# Shaping a nanobody against an FkbM domain protein

The target is a methyltransferase FkbM domain-containing protein from Pseudomonadota. The site combines its N-terminal helix with nearby loops, a surface of basic, aromatic and aliphatic side chains.

Target sequence: MSIFTKTKQRFRRKRLFDLGIIPKEIDTAKLYGGDHGWVVDYSKLNSNSVVYSVGVGSNIDFDLALIQELKLKVYAFDPTPRSIEWIEKQSLSKSFKFIPVGLGSNDGEMEFFPPRKESSSHFSPIDRYNNLEVETIKAPVKTLKSIAQEFGHQTIDLLKMDIEGAEYEVIDNLEEQEVEINQILIEFHHMYKGISLDETKNAIDKLRKLGFELFHISQRTYEFSFRKT

Starting nanobody (VHH): DVQLVESGGGLVQAGGSLRLSCAASGFNIEYYDMYWGRQAPGKGREWVSGIIISDGDTYYASSVKGRFTISRDNAKNTLYLQMNNLKPEDTALYYCATDRDDGDYDDDDDVYWGQGTQVTVSS

Numbering runs sequentially along each chain, with no antibody scheme. All structures and binding effects here are computed, not measured, and may be mistaken. Each variant is built on the reference, the best design so far, and compared with it.

## The three binding loops

Problem: The starting nanobody has no reliable pose, so the contacts of its CDR3 residue D102 are unknown. What does D102G do?

Solution: Predicted binding is essentially unchanged, and the reference stays. The pose remains uncertain, offering no structural explanation.

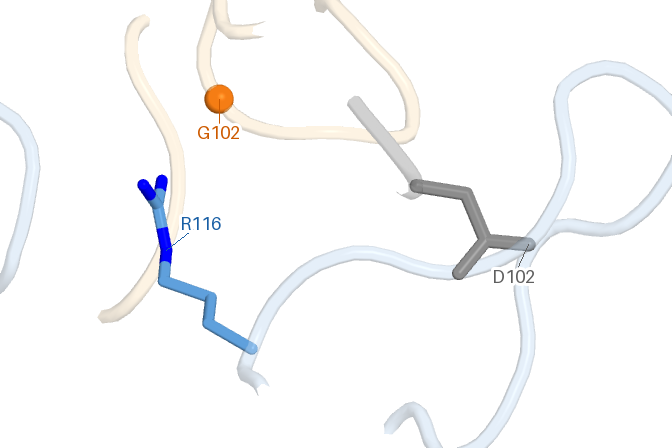
D102G near target R116, with the old binder laid onto the new pose, the old side chain gray, the new residue orange and the target blue. In every panel, a dashed line is a polar contact in that particular model; only those that persist from model to model count as bonds in the text.

Problem: D101N+D107G removes two other CDR3 acids, also without known partners. How does it compare?

Solution: This variant is about as likely to bind, by the model, and is dropped. Shedding these charges does not settle the pose.

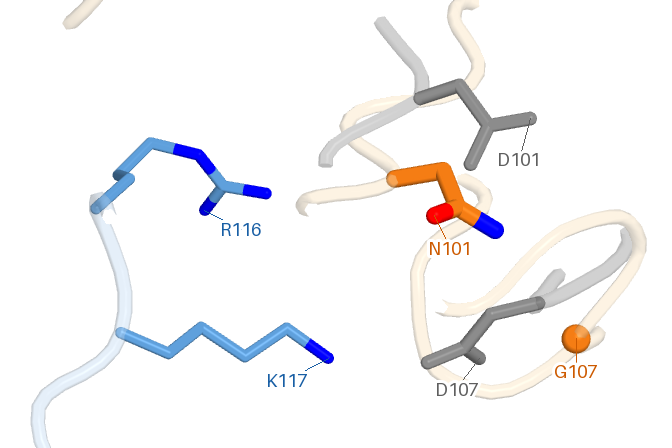
D101N+D107G with target R116 and K117.

Problem: In CDR2, S54I+Y59W enlarges two residues whose contacts are equally unknown. What follows?

Solution: The pair is expected to hurt and is not kept. Without a dependable pose, neither replacement can be singled out.

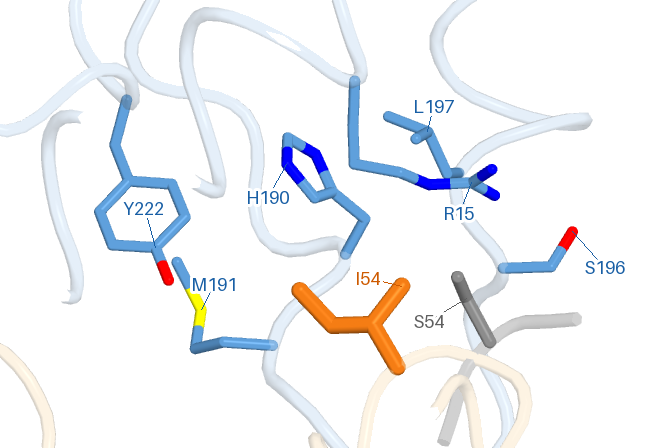
S54I with target R15, H190, M191 and Y222.

Problem: E30D+D102P shortens a CDR1 acid and puts proline in CDR3, at positions with no assigned contacts. What is the effect?

Solution: Predicted binding is far stronger, and this becomes the reference. A clear pose emerges, with binder D30 salt-bridged to target K193 and binder P102 resting against target Y129 and Y192. Proline may stiffen the loop while offering the tyrosines a nonpolar ring, but this comparison cannot divide the credit.

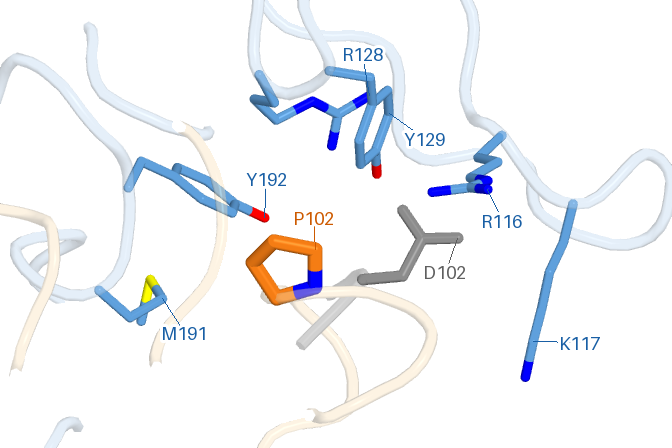
D102P with target R116, Y129, M191 and Y192.

## Around the target's H190–K193 loop

Problem: Binder G103 only grazes target Y192. Does G103S change anything?

Solution: It is expected to make little difference and is not adopted. Serine sits more fully against Y192, but that contact alone appears to add little.

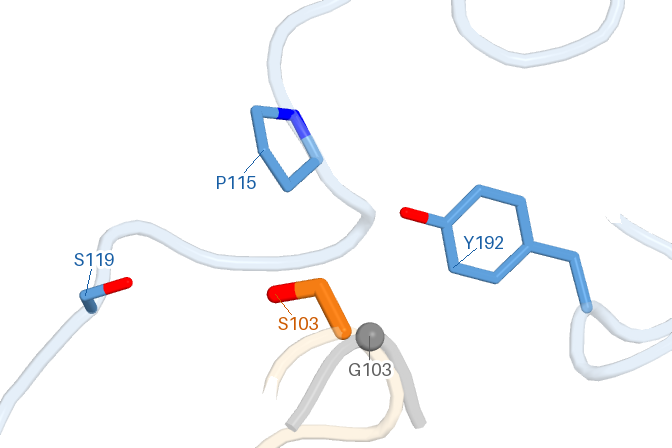
G103S with target P115, S119 and Y192.

Problem: Binder Y35 lies against target helix residues F4 and K8, while binder S54 hydrogen-bonds to the backbone of target H190. How does Y35G+S54T fare?

Solution: It is a far poorer predicted binder, so the reference stands. T54 keeps the hydrogen bond and reaches target M191, but G35 scarcely meets F4. The pose shifts: binder D33 gains a salt bridge to K8, while binder W47 leaves target F11 and binder I52 and Y59 leave target R15. Losing the tyrosine ring plausibly unsettles the helix contact, though Y35G is not tested alone.

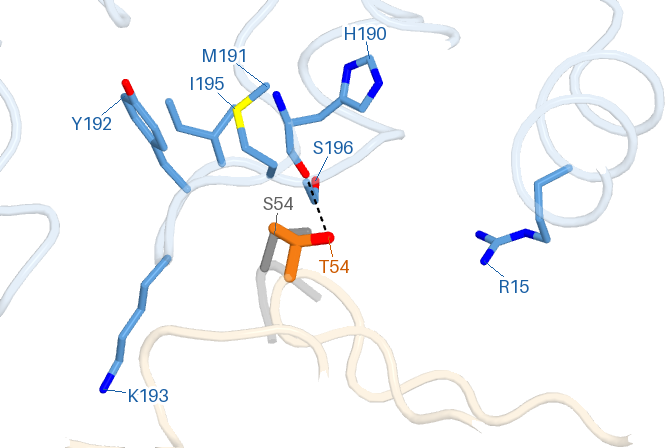
S54T with target R15, H190 and M191.

Problem: Binder D30 pairs with target K193. What happens with D30Q?

Solution: By the model, the variant is much less likely to bind, and it is discarded. No reliable pose remains. Glutamine is polar but neutral, so the missing salt bridge is the likely cause.

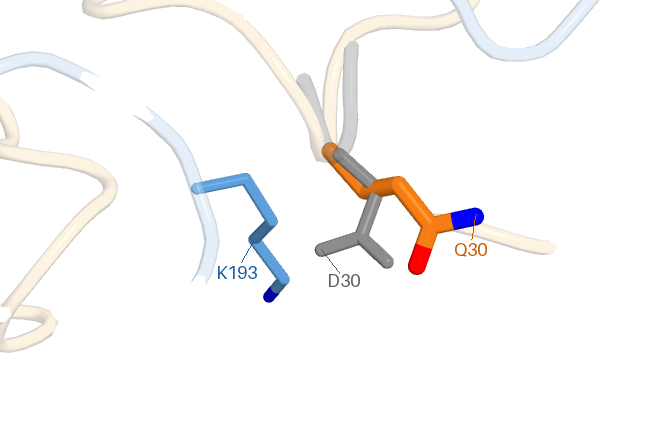
D30Q with target K193.

Problem: D30E+D104G lengthens the acid facing target K193 and removes a CDR3 acid paired with target K117. Where does that leave the design?

Solution: Predicted binding holds level, and the reference is retained. E30 still bridges to K193, suggesting that charge matters more than length here. The G104 backbone hydrogen-bonds to target R220, and neighboring contacts reshuffle: binder D106 pairs with target K8, while binder P102 leaves target Y192. Gains and losses may cancel.

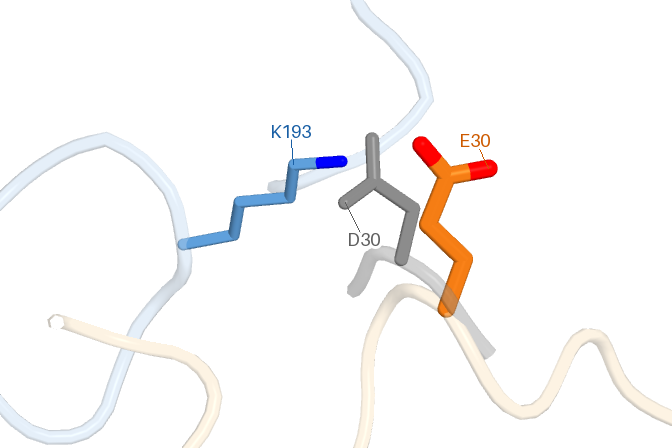
D30E with target K193.

Problem: D30W+S54I puts hydrophobic side chains in place of the binder's polar links to target K193 and H190. What is the outcome?

Solution: These replacements are expected to hurt greatly, and neither is kept. The pose becomes uncertain. Tryptophan cannot form the salt bridge and isoleucine lacks serine's hydroxyl, so either could contribute.

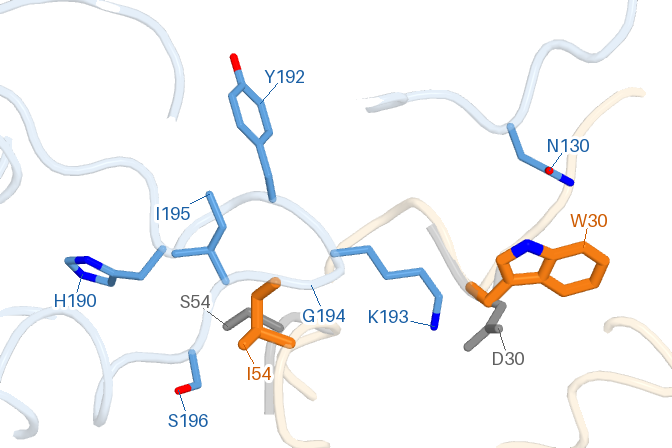
D30W+S54I laid onto the earlier design's pose, with target N130, H190 and K193.

## CDR2 and CDR3 at the target surface

Problem: Binder I53 brushes target M191 and K193, and binder D104 forms a salt bridge with target K117. How does I53A+D104P compare?

Solution: It is a better predicted binder and becomes the reference. A53 only skims K193, while P104 nestles against target E187, M191 and Y222. Binder Y105 gives up its hydrogen bond to E187 and its packing with target M191 and R220. The proline's fit may outweigh those losses, although trimming residue 53 could also help.

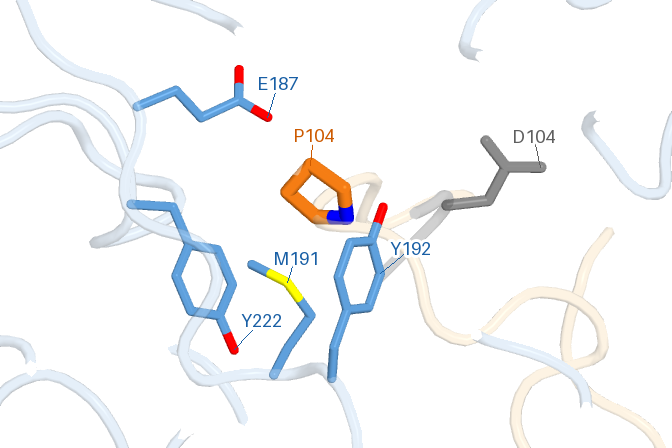
D104P with target E187, M191, Y192 and Y222, the old binder laid onto the new pose.

Problem: Binder I52 makes glancing contact with target R15, and binder Y105 hydrogen-bonds to target H122. What does I52L+Y105S do?

Solution: Predicted binding is stronger, and both replacements enter the reference. L52 now lies against R15, S105 exchanges the H122 bond for a faint contact with target R220, and the backbone of binder R100 hydrogen-bonds to target R116. Leucine's shape may suit arginine's aliphatic stretch, or the smaller serine may let CDR3 settle.

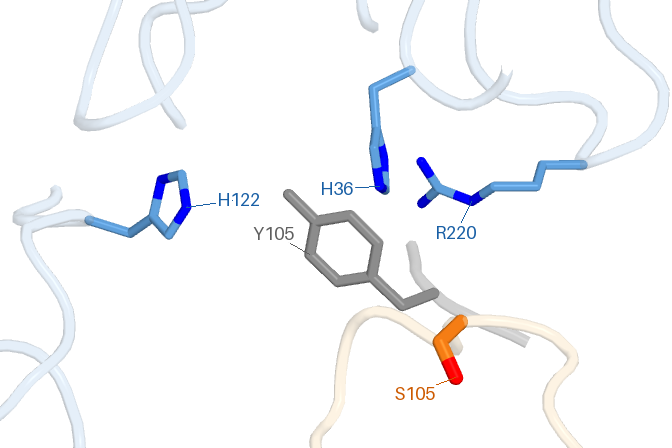
Y105S with target H36, H122 and R220.

## CDR1 and CDR3 near the target's tyrosines

Problem: Binder Y31 leans on target R128, Y129, N130 and K193. What comes of Y31N?

Solution: The variant is less likely to bind, by the model, so tyrosine stays. N31 retains only a light touch on K193, and binder P102 loses target Y129 and Y192. The large ring probably supports the neighboring CDR3 packing as well as its own.

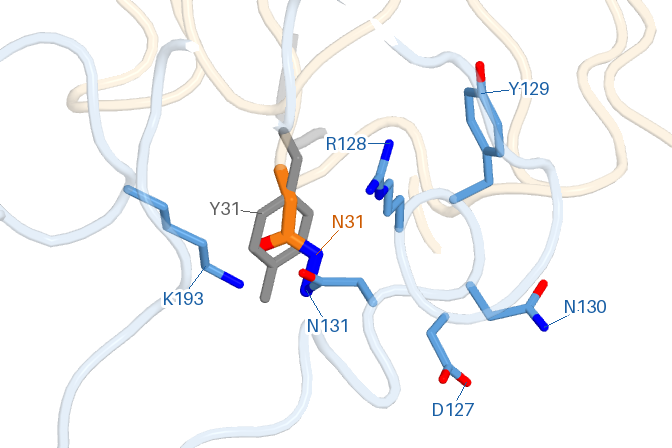
Y31N with target R128, Y129, N130 and K193.

Problem: In the current reference, binder G103 just reaches target M191 and Y192. What does G103S do here?

Solution: It is expected to help and joins the reference. S103 fits against both residues and hydrogen-bonds to target R220. The same replacement was neutral earlier, when that bond was absent, so the intervening changes may have positioned the loop to use serine's hydroxyl.

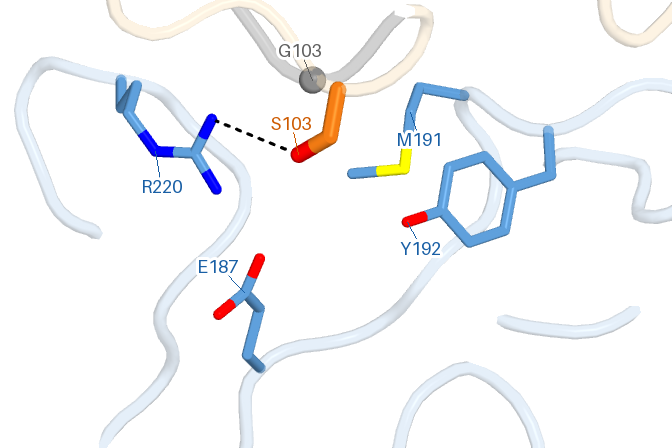
G103S with target E187, M191, Y192 and R220.

Problem: Neither N28 nor R100 of the binder holds a consistent target contact in this reference. How does N28S+R100Y fare?

Solution: Predicted binding is much weaker, and the pair is rejected. S28 finds no lasting partner, Y100 settles against target R116, and binder S103 loses target Y192. The new ring may pull CDR3 out of place, but the contacts do not fully explain so large a drop, and N28S may share responsibility.

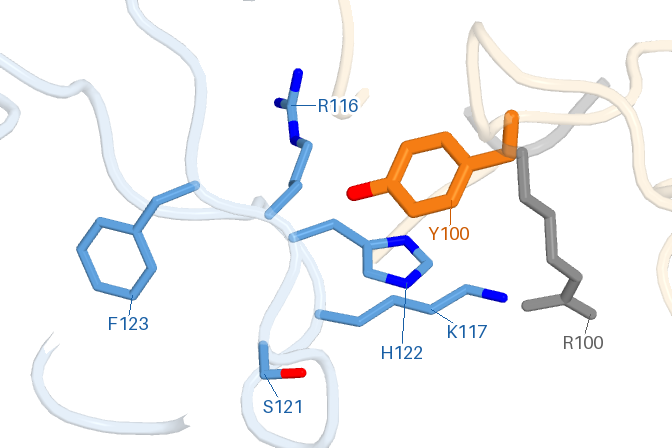
R100Y with target R116, K117 and H122.

Problem: Binder P102 sits against target Y192. What is the effect of P102F?

Solution: The result is a far poorer predicted binder, and proline stays. F102 contacts target R116, R128, Y129 and Y192, and binder D110 gains a salt bridge to target K117, yet binder S103 again loses Y192. Proline's hold on the loop's shape probably matters more than the added contacts.

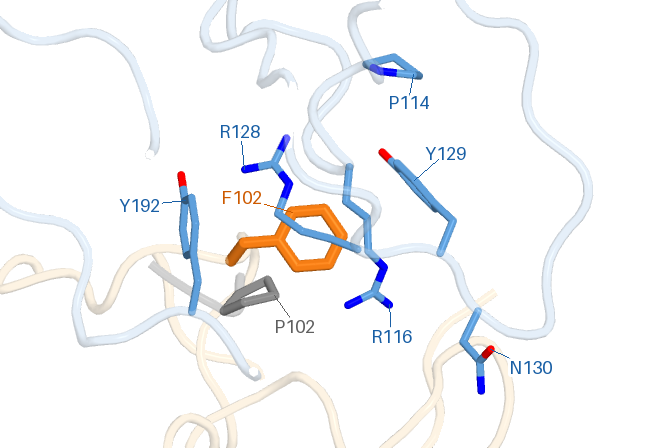
P102F with target R116, R128, Y129 and Y192.

## The whole interface

The best design carries E30D+I52L+I53A+D102P+G103S+D104P+Y105S. It is a far better predicted binder than the start, with a confidently modelled interface.

Final sequence: DVQLVESGGGLVQAGGSLRLSCAASGFNIDYYDMYWGRQAPGKGREWVSGILASDGDTYYASSVKGRFTISRDNAKNTLYLQMNNLKPEDTALYYCATDRDPSPSDDDDDVYWGQGTQVTVSS

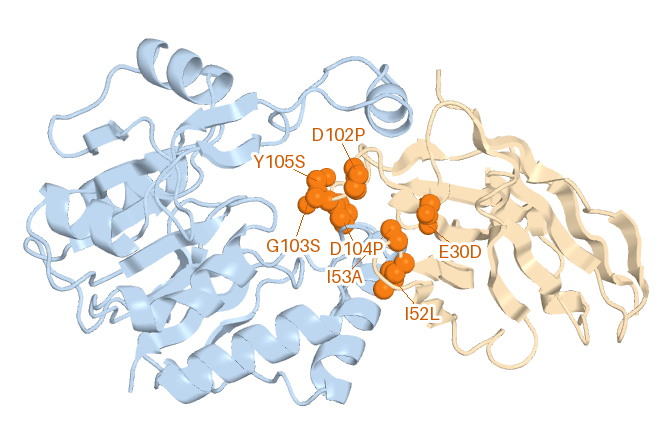
The final complex, with the target pale blue, the binder pale orange and side chains that differ from the start as orange spheres.

The predictions favor a compact P102–S103–P104 segment in the binder, set against target M191, Y192, R220 and Y222. They also favor an acid at binder position 30, with tyrosine at 31, facing target K193.

Along the target helix, binder aromatics Y35, W47, Y59 and W113 cover the patch around F4 and F11, and binder L52 meets R15. Binder acids answer the helix's positive charges: D55 and D57 pair with R15, D99 with K8, and D106 with R12. Binder S54 hydrogen-bonds to the backbone of target H190, and binder D108 to target S2 and T5. None of these positions is tested alone.

The predictions argue against neutralizing binder position 30, shrinking Y31 or probably Y35, and placing an aromatic ring at 102 or possibly 100, even when it adds contacts.